# Side Chains at the Interface: A Minibinder for Ribose-5-Phosphate Isomerase A

An exposed isoleucine, just past the end of a strand, marks this site on ribose-5-phosphate isomerase A from Neisseria meningitidis serogroup A. A 63-residue minibinder is modelled with its first strand alongside the target's.

Target sequence: MTTQDELKRIAAEKAVEFVPENEYIGIGTGSTINFFIEALGKSGKKIKGAVSTSKKSSELLAQYDIPVVSLNEVSGLAVYIDGADEVNHALQMIKGGGGAHLNEKIVASASEKFVCIADESKYVSRLGKFPLPVEVVESARSLVSRKLLAMGGQPELRIGYTTFYGNQIVDVHGLNIDQPLTMEDEINKITGVLENGIFARDAADVLILGTEEGAKVIYPCQG

Starting binder: IRYRLQPNEDDIDDPNSPYAKLLRAYYQRYGADDDDDDDDDAYGGGKYKTLTEEQYIELLALL

Co-folded model of the target and the binder:
């Protein structure tokens, strides 16, 4: 039986093949991304630099002598490599379990291609079993929570936690995410919400799943 | 509304973080149960405790 960490590593190692040489790339956050940074660093592949979404990812990139640059210093990113908490058959995702989804969505929107890496347990037919992270301005947390309740969700405030931008996260359990793009937009319309964890507008272009049979590469419907 | 004790990724090993202070207060008040929070898929890789508002206020009083 292959462990979940082994499945994450399988996906992460395959993802190195999707990194073009001599380009700027975006790098996500999380345990699967830690495996990817290690694999990239050991590969000897040369890139111009990386835009990171967290301090942890920046520190790991530095350990492998990969230059970390600001998104403001580049005109765009060739590829964004990141994990997900859930990913569906349309390659839409829930992200932000670690609380970095605002940064991650900014970097994704600046990237020409989004490659999602995940172990196979993250691949679902319907988003929403994983509670949806919503970054909120502190003073609006009660207002936003009441509106999320009215939408059928069950809000849960993270304590002991502050985002990179100094904000709070309300995780919303039990939302029916039948139409991810619509739900993404509706939650983002709530005054006091900075960003939610649905990646339907910024869906992945490629999904790499770590499976017991190795890495499986999945593309969206072909036109 | 519920509350979930969750660390920042950068604070997970910091004994002086708000997370660490709350977690120690949690163990002081409720004791160390053999709660096995599976953190390999958990939010950011730390140990998580879900609290009611009353429990959260009680922990703040211990700080």
């Amino acid at each position: 039986m292959t462990t979940q960490d082994e499945l994450k590593r399988i996906a992460a190692e395959k993802a190195v093949e999707f990194v073009p040489e001599n380009e700027y790339i975006g790098i996500g956050t999380g345990s699967t991304i830690n495996f990817f940074i290690e694999a990239l660093g050991k590969s000897g592949k040369k890139i111009k630099g990386a835009v990171s979404t967290s301090k942890k990812s920046s520190e790991l990139l530095a350990q492998y002598d990969i230059p970390v640059v600001s998104l403001n210093e580049v005109s765009g990113l060739a590829v964004y490599i990141d994990g997900a908490d859930e990913v569906n058959h349309a390659l839409q995702m829930i992200k932000g379990g670690g609380g970095a989804h605002l940064n991650e969505k900014i970097v994704a929107s600046a990237s020409e291609k989004f490659v999602c890496i995940a172990d196979e347990s993250k691949y679902v037919s319907r988003l929403g079993k994983f509670p949806l992270p919503v970054e909120v301005v502190e003073s609006a947390r009660s207002l936003v929570s009441r509106k999320l309740l009215a939408m059928g969700g069950q809000p849960e405030l993270r304590i002991g936690y502050t985002t990179f931008y100094g904000n709070q996260i309300v995780d919303v359990h039990g939302l029916n995410i039948d139409q991810p793009l619509t739900m993404e937009d509706e939650i983002n319309k709530i005054t006091g919400v900075l960003e939610n964890g649905i990646f339907a507008r910024d869906a992945a272009d490629v999904l790499i799943l770590g499976t017991e049979e190795g890495a499986k590469v999945i593309y969206p419907c072909q036109g | 509304i519920r509350y979930r004790l969750q660390p920042n990724e950068d604070d997970i090993d910091d004994p002086n973080s708000p997370y660490a202070k709350l977690l120690r207060a949690y163990y002081q008040r409720y004791g160390a149960d053999d709660d096995d929070d599976d953190d390999d898929d958990a939010y950011g890789g730390g140990k998580y405790k879900t609290l009611t508002e009353e429990q959260y206020i009680e922990l703040l009083a211990l700080l």

All structures and changes in binding here come from computation, not experiment. Each variant is made from, and compared with, the best design so far, called the parent.

## 1. P7G

What consequence do you predict for target engagement from P7G?

Result: Little change is predicted, and the parent stays.

The binder's loop residue Pro7 only grazes target Gly160 and Tyr161, and glycine still brushes Tyr161. The rigid proline ring appears to contribute little here.

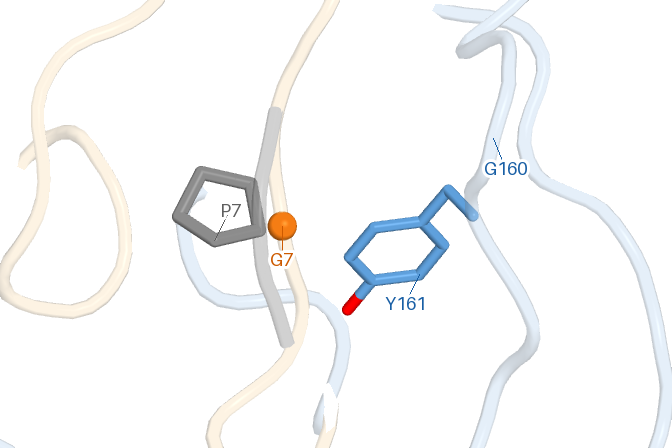
P7G, with the old side chain in gray, the new residue in orange, and target Gly160 and Tyr161 in blue. Here and below, any dashes link polar atoms that lie close in one sampled model; the text counts only contacts that most of the models share.

## 2. Q6W

What does Q6W do to binding?

Result: Nothing notable; predicted binding holds steady, and Gln6 is kept.

From a binder loop, Gln6 hydrogen-bonds to the backbone of target Gly97, rests against Arg158 and pairs its backbone with Ile159. The tryptophan variant cannot be placed reliably, so contacts do not explain why the bulky ring is tolerated.

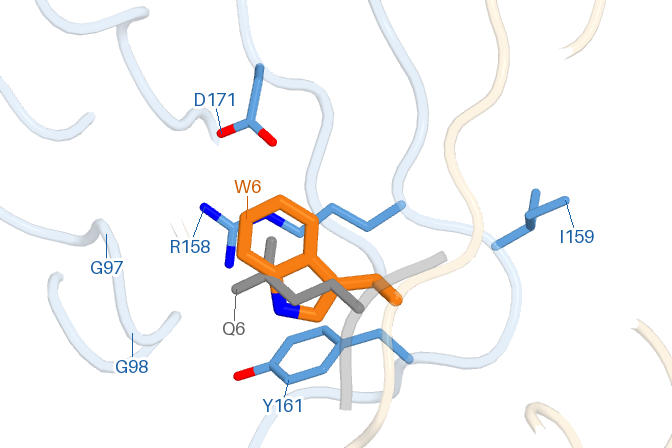
Q6W with target Gly97, Arg158, Ile159 and Tyr161.

## 3. R4M and N8W

Is binding impaired by R4M with N8W?

Result: Yes, it is predicted to be impaired, and neither is kept.

Arg4, in the binder's first strand, forms salt bridges with target Glu156 and Asp171, which methionine cannot make. The binder's loop residue Asn8 lies against target Tyr161 and hydrogen-bonds to the Thr162 backbone. Losing either polar side chain could matter, but the variant's placement is uncertain.

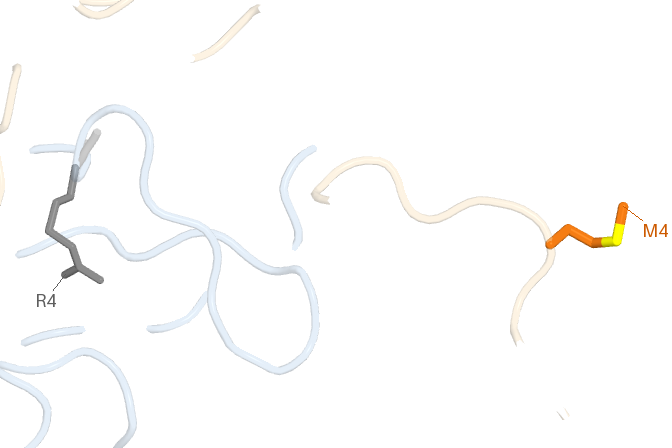
R4M, with the parent overlaid on the new pose and no target residue close enough to draw.

## 4. D10W and Y56K

How would you expect D10W with Y56K to affect engagement?

Result: Weaker engagement is predicted, so the parent stands.

The binder's loop residue Asp10 sits against target Lys55, and Tyr56 in its second helix covers target Ile159. No dependable pose emerges for the variant. Removing an acid beside lysine and putting a charge beside isoleucine are both plausible costs.

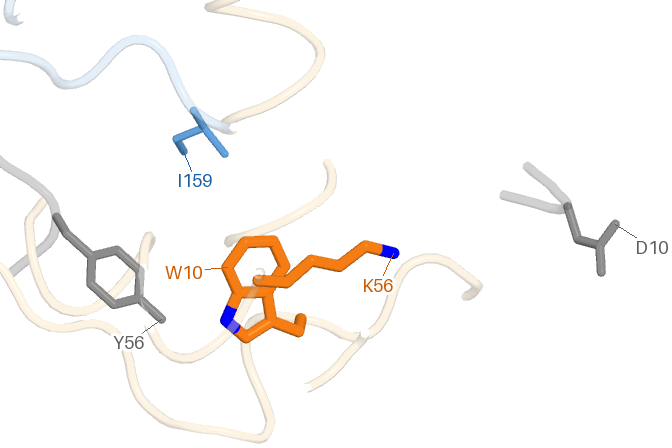
D10W and Y56K with target Ile159, the parent overlaid on the new pose.

## 5. I1M, D11Q and D40E

What do I1M, D11Q and D40E do to binding?

Result: They strengthen predicted binding, and this variant becomes the parent.

At the binder's tip, Ile1 touches target Ser145 and Pro155. The longer, flexible methionine keeps those contacts and also reaches Leu157. In the binder's loops, position 11 has no lasting target contact before or after, and Glu40 gives up Asp40's faint contact with target Lys8. The added hydrophobic contact may help, but the substitutions arrive together.

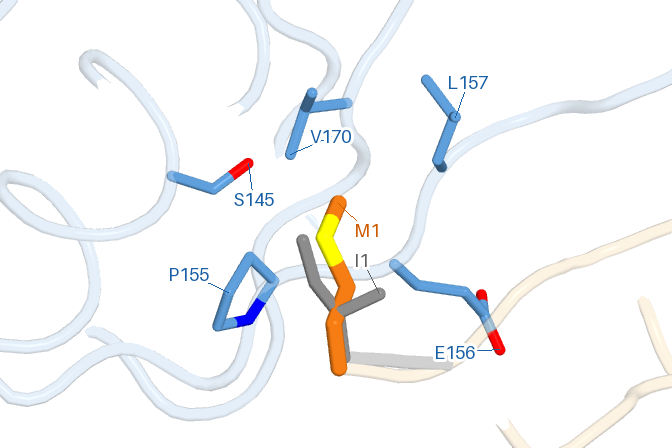
I1M with target Ser145, Pro155 and Leu157.

## 6. Y27E and A32P

Is binding impaired by Y27E with A32P?

Result: Probably, according to the prediction, and both are set aside.

Binder position 27 lies in the first helix and position 32 in a loop, and neither holds the target in either design. Elsewhere, contacts come and go, with binder Glu9 losing a salt bridge to target Lys56. Any cost is presumably indirect, perhaps through the binder's fold.

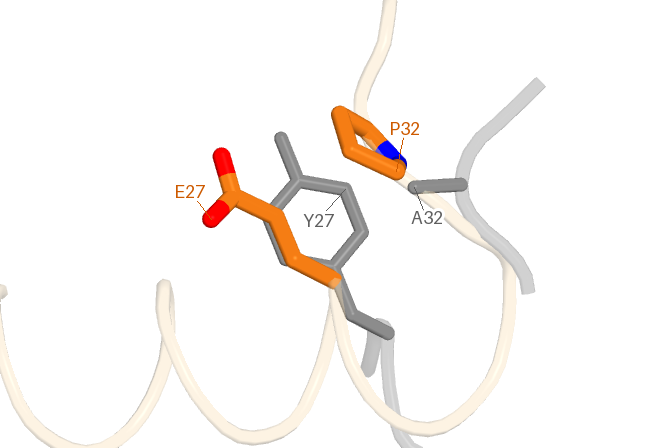
Y27E and A32P, with no target residue near enough to show.

## 7. Y43E

What consequence do you predict for engagement from Y43E?

Result: Stronger engagement is predicted, and Glu43 joins the parent.

The binder's loop residue Tyr43 only skims target Phe130. With glutamate, the binder repositions, and this residue hydrogen-bonds to the backbones of target Ser31 and Thr32 and to the Thr32 side chain. It also forms a salt bridge with target Lys122, while its backbone bonds to Asp85 and Gly98. Hydrogen-bond donors and a positive charge suit a carboxylate, apparently enough to outweigh repulsion from target Asp119.

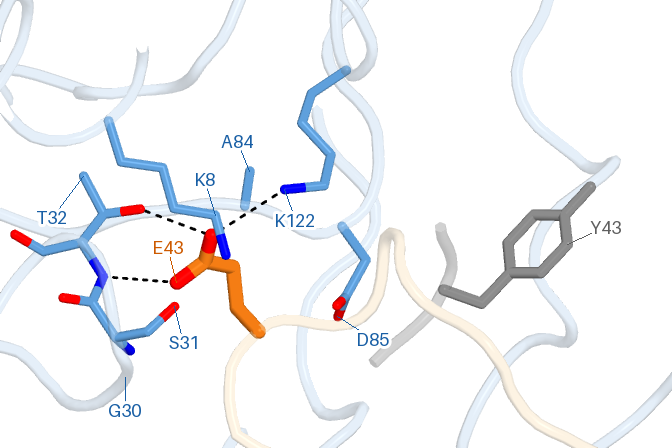
Y43E with target Ser31, Thr32, Asp85 and Lys122, the parent overlaid on the new pose.

## 8. M1I, E40D and L59I

What do M1I, E40D and L59I do to binding?

Result: They slightly weaken computed binding and are not kept.

Binder Met1 touches target Pro155 and Glu156 in the current parent, whereas isoleucine meets only Pro155. Shortening binder Glu40 to aspartate loses its backbone hydrogen bond to target Gln4. Position 59, in the binder's second helix, stays off the interface. Reduced reach may matter, although the whole binder also moves.

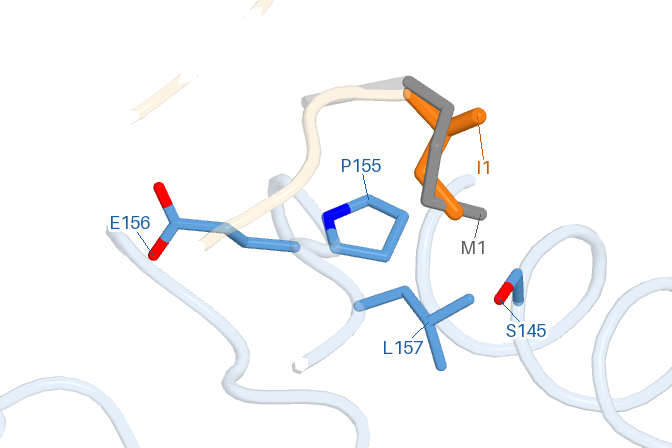
M1I with target Ser145, Pro155, Glu156 and Leu157.

## 9. E40D and E43Y

Is binding impaired by E40D with E43Y?

Result: Yes, modelled binding is impaired, and the parent stays.

The binder settles differently, with Tyr43 against target Lys129, Phe130 and Pro131, outside the polar pocket that held Glu43. Binder Asp40 also lacks the bond to target Gln4. The new ring contacts seem not to repay these combined losses.

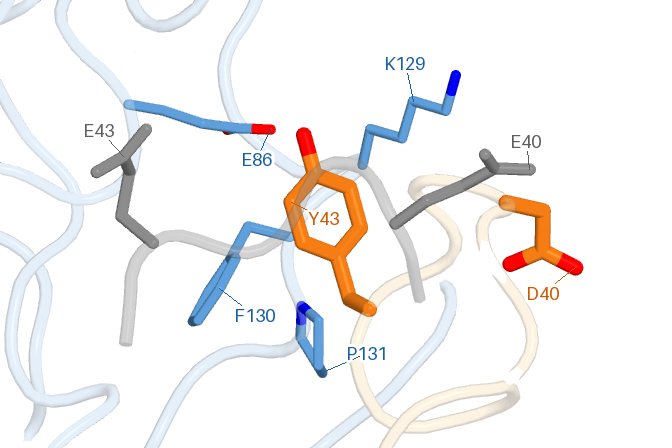
E43Y and E40D with target Lys129, Phe130 and Pro131, the parent overlaid on the new pose.

## 10. N8W, D39F and G45Q

How would you expect N8W, D39F and G45Q to affect engagement?

Result: Far weaker engagement is predicted, and none is carried forward.

In the parent's loops, Asn8 meets target Tyr161 and Thr162, Asp39 leans on target Phe130, and Gly45 brushes target Gly97 and Gly98. Every replacement is larger, so crowding is possible, but without a trustworthy pose the cause remains open.

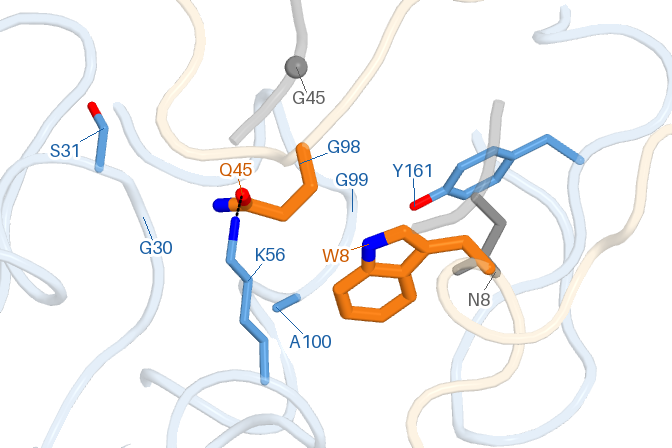
N8W and G45Q with target Gly30, Ser31, Lys56, Gly98 and Tyr161.

## 11. L5I and D10Y

What do L5I and D10Y do to binding?

Result: They weaken predicted binding, so both are dropped.

Position 5 in the binder's first strand touches target Ile159 as either isomer. Binder Tyr10 keeps Asp10's contact with target Lys55 and adds Phe164, while binder Asp41 loses its hold on target Ser121 and Lys122. A local gain in contact may be offset by losses elsewhere.

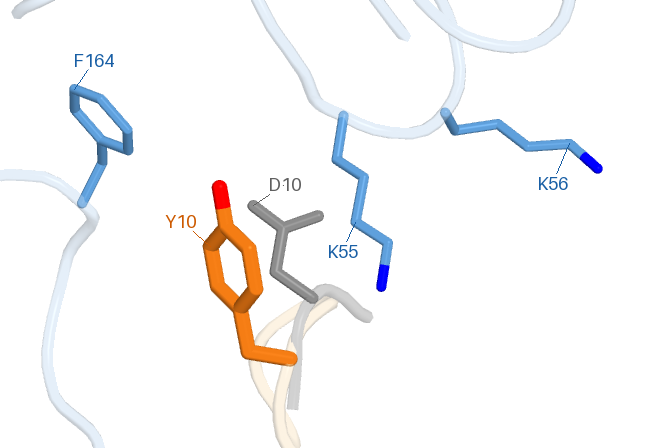
D10Y with target Lys55, Lys56 and Phe164.

## 12. M1I and E40D

Is binding impaired by M1I with E40D?

Result: Yes, impairment is predicted, and the parent is unchanged.

Binder Ile1 keeps target Pro155 but loses Glu156. The backbone of binder Asp40 bonds to target Lys8 instead of Gln4, and its charge lies near target Asp5. Since binder Gln11 is still present, this suggests that Met1, Glu40 or both are useful in their own right.

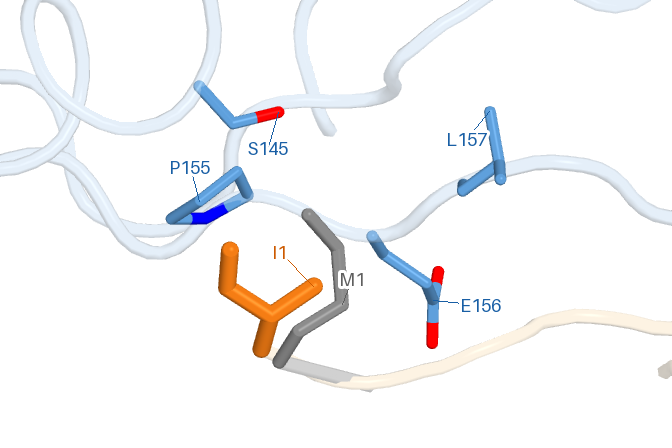
M1I with target Pro155, Glu156 and their neighbours.

## 13. P7G, Q11E and E43Y

What consequence do you predict for engagement from P7G, Q11E and E43Y?

Result: Weaker engagement is expected, and the parent stands.

Binder position 7 still just grazes target Tyr161. Where binder Gln11 only brushed target Thr162, glutamate bonds to that residue's backbone and lies against Tyr161. Binder Tyr43, however, trades the polar pocket for target Phe130, a plausible cost that this combination does not isolate.

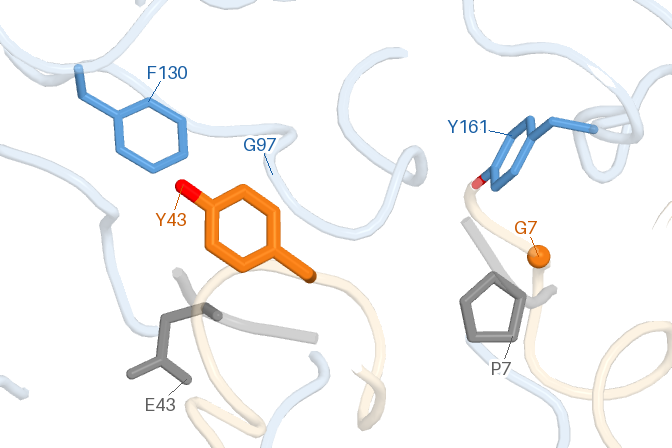
E43Y and P7G with target Gly97, Phe130 and Tyr161, the parent overlaid on the new pose.

## 14. Y3V

What does Y3V do to binding?

Result: It greatly weakens predicted binding, so Tyr3 stays.

Tyr3, in the binder's first strand, lies across target Leu157 and Ile159. With valine, no reliable placement is found. Valine generally suits strands, so the likely problem is its size: it may be too short to cover this hydrophobic patch as the ring does.

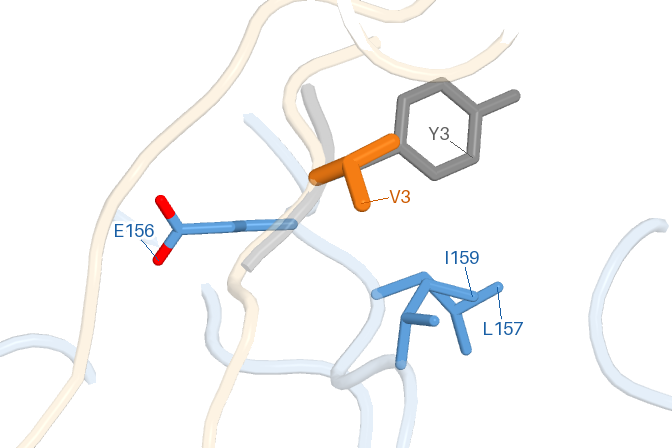
Y3V with target Glu156, Leu157 and Ile159.

## 15. L51V and Y56W

Is binding impaired by L51V with Y56W?

Result: Yes, severe impairment is predicted, and neither is kept.

Leu51, in the binder's second strand, lightly contacts target Ile159, which binder Tyr56 also covers. Shrinking one and enlarging the other may spoil the fit around that isoleucine or within the binder. The variant's pose is too uncertain to tell.

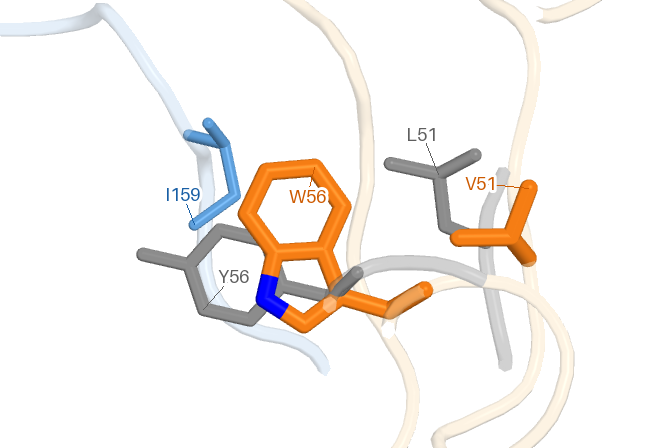
Y56W and L51V with target Ile159.

## 16. D41R

How would you expect D41R to affect engagement?

Result: Essentially no change is predicted, and Asp41 remains.

The binder's loop residue Asp41 hydrogen-bonds to target Ser121 and, through its backbone, to Lys122. Arginine loses those bonds and forms a salt bridge with target Glu86, while approaching the positive Lys129. On this surface of mixed charge, gains and losses seem to cancel.

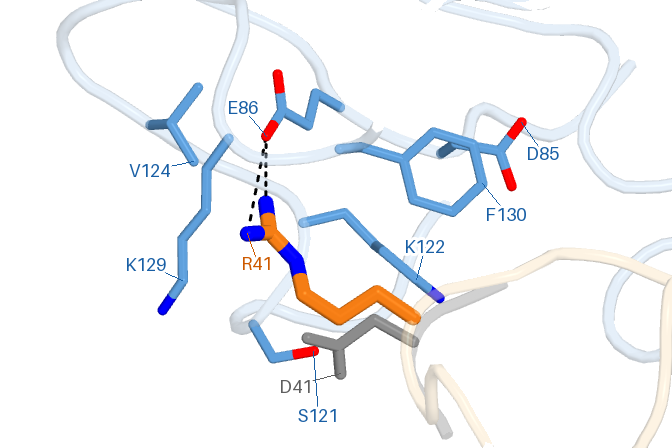
D41R with target Glu86, Ser121, Lys122 and Lys129.

## 17. E43Y and L59I

What do E43Y and L59I do to binding?

Result: Nothing notable; computed binding holds steady, and the parent is retained.

The binder moves, and Tyr43 leaves the polar pocket for target Phe130, Pro131 and His173. Binder Gln6 gains hydrogen bonds to target Arg158 and Ile159, while position 59 remains off the interface. This arrangement may compensate for losing Glu43, though the contacts do not show what part L59I plays.

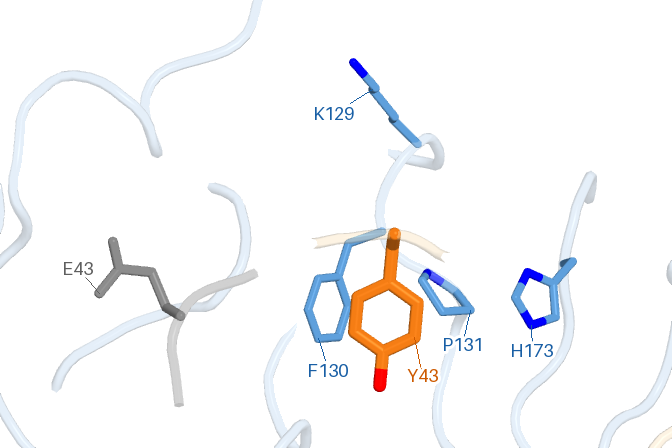
E43Y with target Phe130, Pro131 and His173, the parent overlaid on the new pose.

## 18. D37W and I57Q

Is binding impaired by D37W with I57Q?

Result: Not at all; it is predicted to be enhanced, and this variant becomes the parent.

Neither binder position, 37 in a loop or 57 in the second helix, has a persistent target contact before or after. Elsewhere, binder Tyr19 gains a backbone hydrogen bond with target Gly160, and binder Glu40 settles against target Phe130 and Pro131. The benefit appears indirect and cannot be assigned to either substitution.

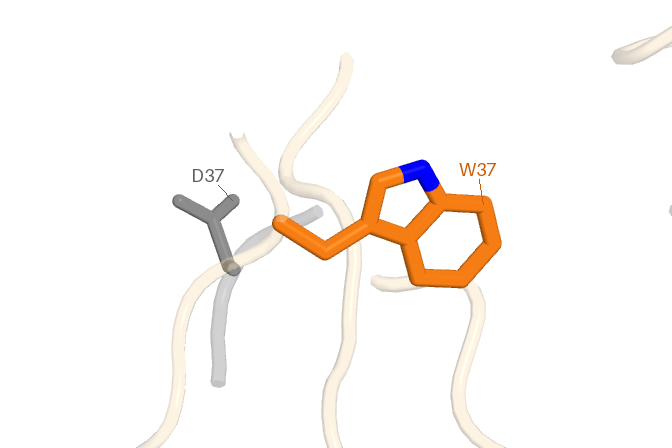
D37W, with no target residue close enough to draw.

## 19. P7G, A42L and E43Y

What consequence do you predict for engagement from P7G, A42L and E43Y?

Result: Weaker engagement is predicted, and none is kept.

Binder position 7 still skims target Tyr161. The binder's loop residue Ala42 touches target Gly97 and Phe130, whereas leucine touches Lys122 and Phe130. Binder Tyr43 rests on target Phe130 and Pro131, giving up the pocket's hydrogen bonds and salt bridges to Lys8 and Lys122. The binder's first helix also loses contacts with target Ile159 and Gly160, so the cost may be spread across both regions.

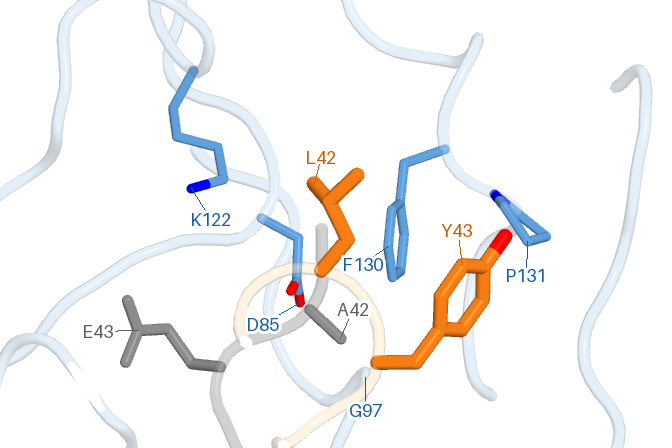
E43Y and A42L with target Gly97, Lys122, Phe130 and Pro131, the parent overlaid on the new pose.

## What this target wants from a binder

The best design is variant 18, carrying I1M, D11Q, D37W, D40E, Y43E and I57Q. It is predicted to bind far better than the start, with moderate confidence in the modelled interface.

Final binder: MRYRLQPNEDQIDDPNSPYAKLLRAYYQRYGADDDDWDDEDAEGGGKYKTLTEEQYQELLALL

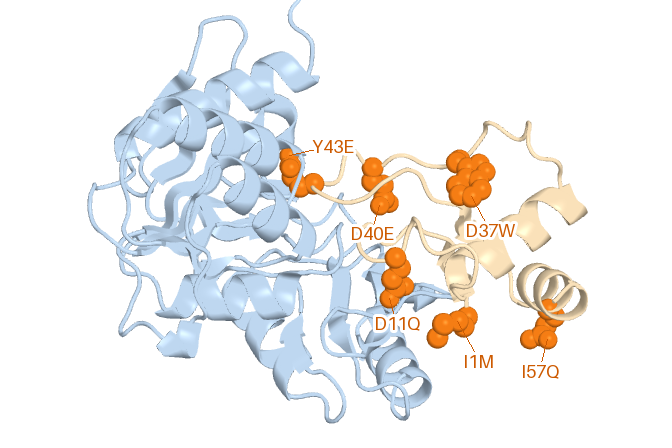
The final complex, with the target in pale blue, the binder in pale orange, and side chains that differ from the start as orange spheres.

The predictions favor a binder strand that pairs with the backbone of target Leu157 and Ile159, with binder Tyr3, Leu5, Leu22 and Tyr56 supplying hydrophobic cover around Ile159. The clearest case is for a large ring at position 3. Combined substitutions also support keeping binder Arg4 opposite target Glu156 and Asp171, and a small polar Asn8 beside target Tyr161 and Thr162.

At binder position 43, they favor glutamate, reaching the pocket formed by target Lys8, Ser31, Thr32 and Lys122. Variants with tyrosine there usually fare worse, although one paired with L59I holds level. Binder Met1 with Glu40, and Trp37 with Gln57, are favored as pairs, while positions 6, 7 and 41 tolerate the single substitutions tried.

Above all, the predictions argue against shortening binder Tyr3 to valine, combining Val51 with Trp56, or enlarging loop positions 8, 39 and 45 together.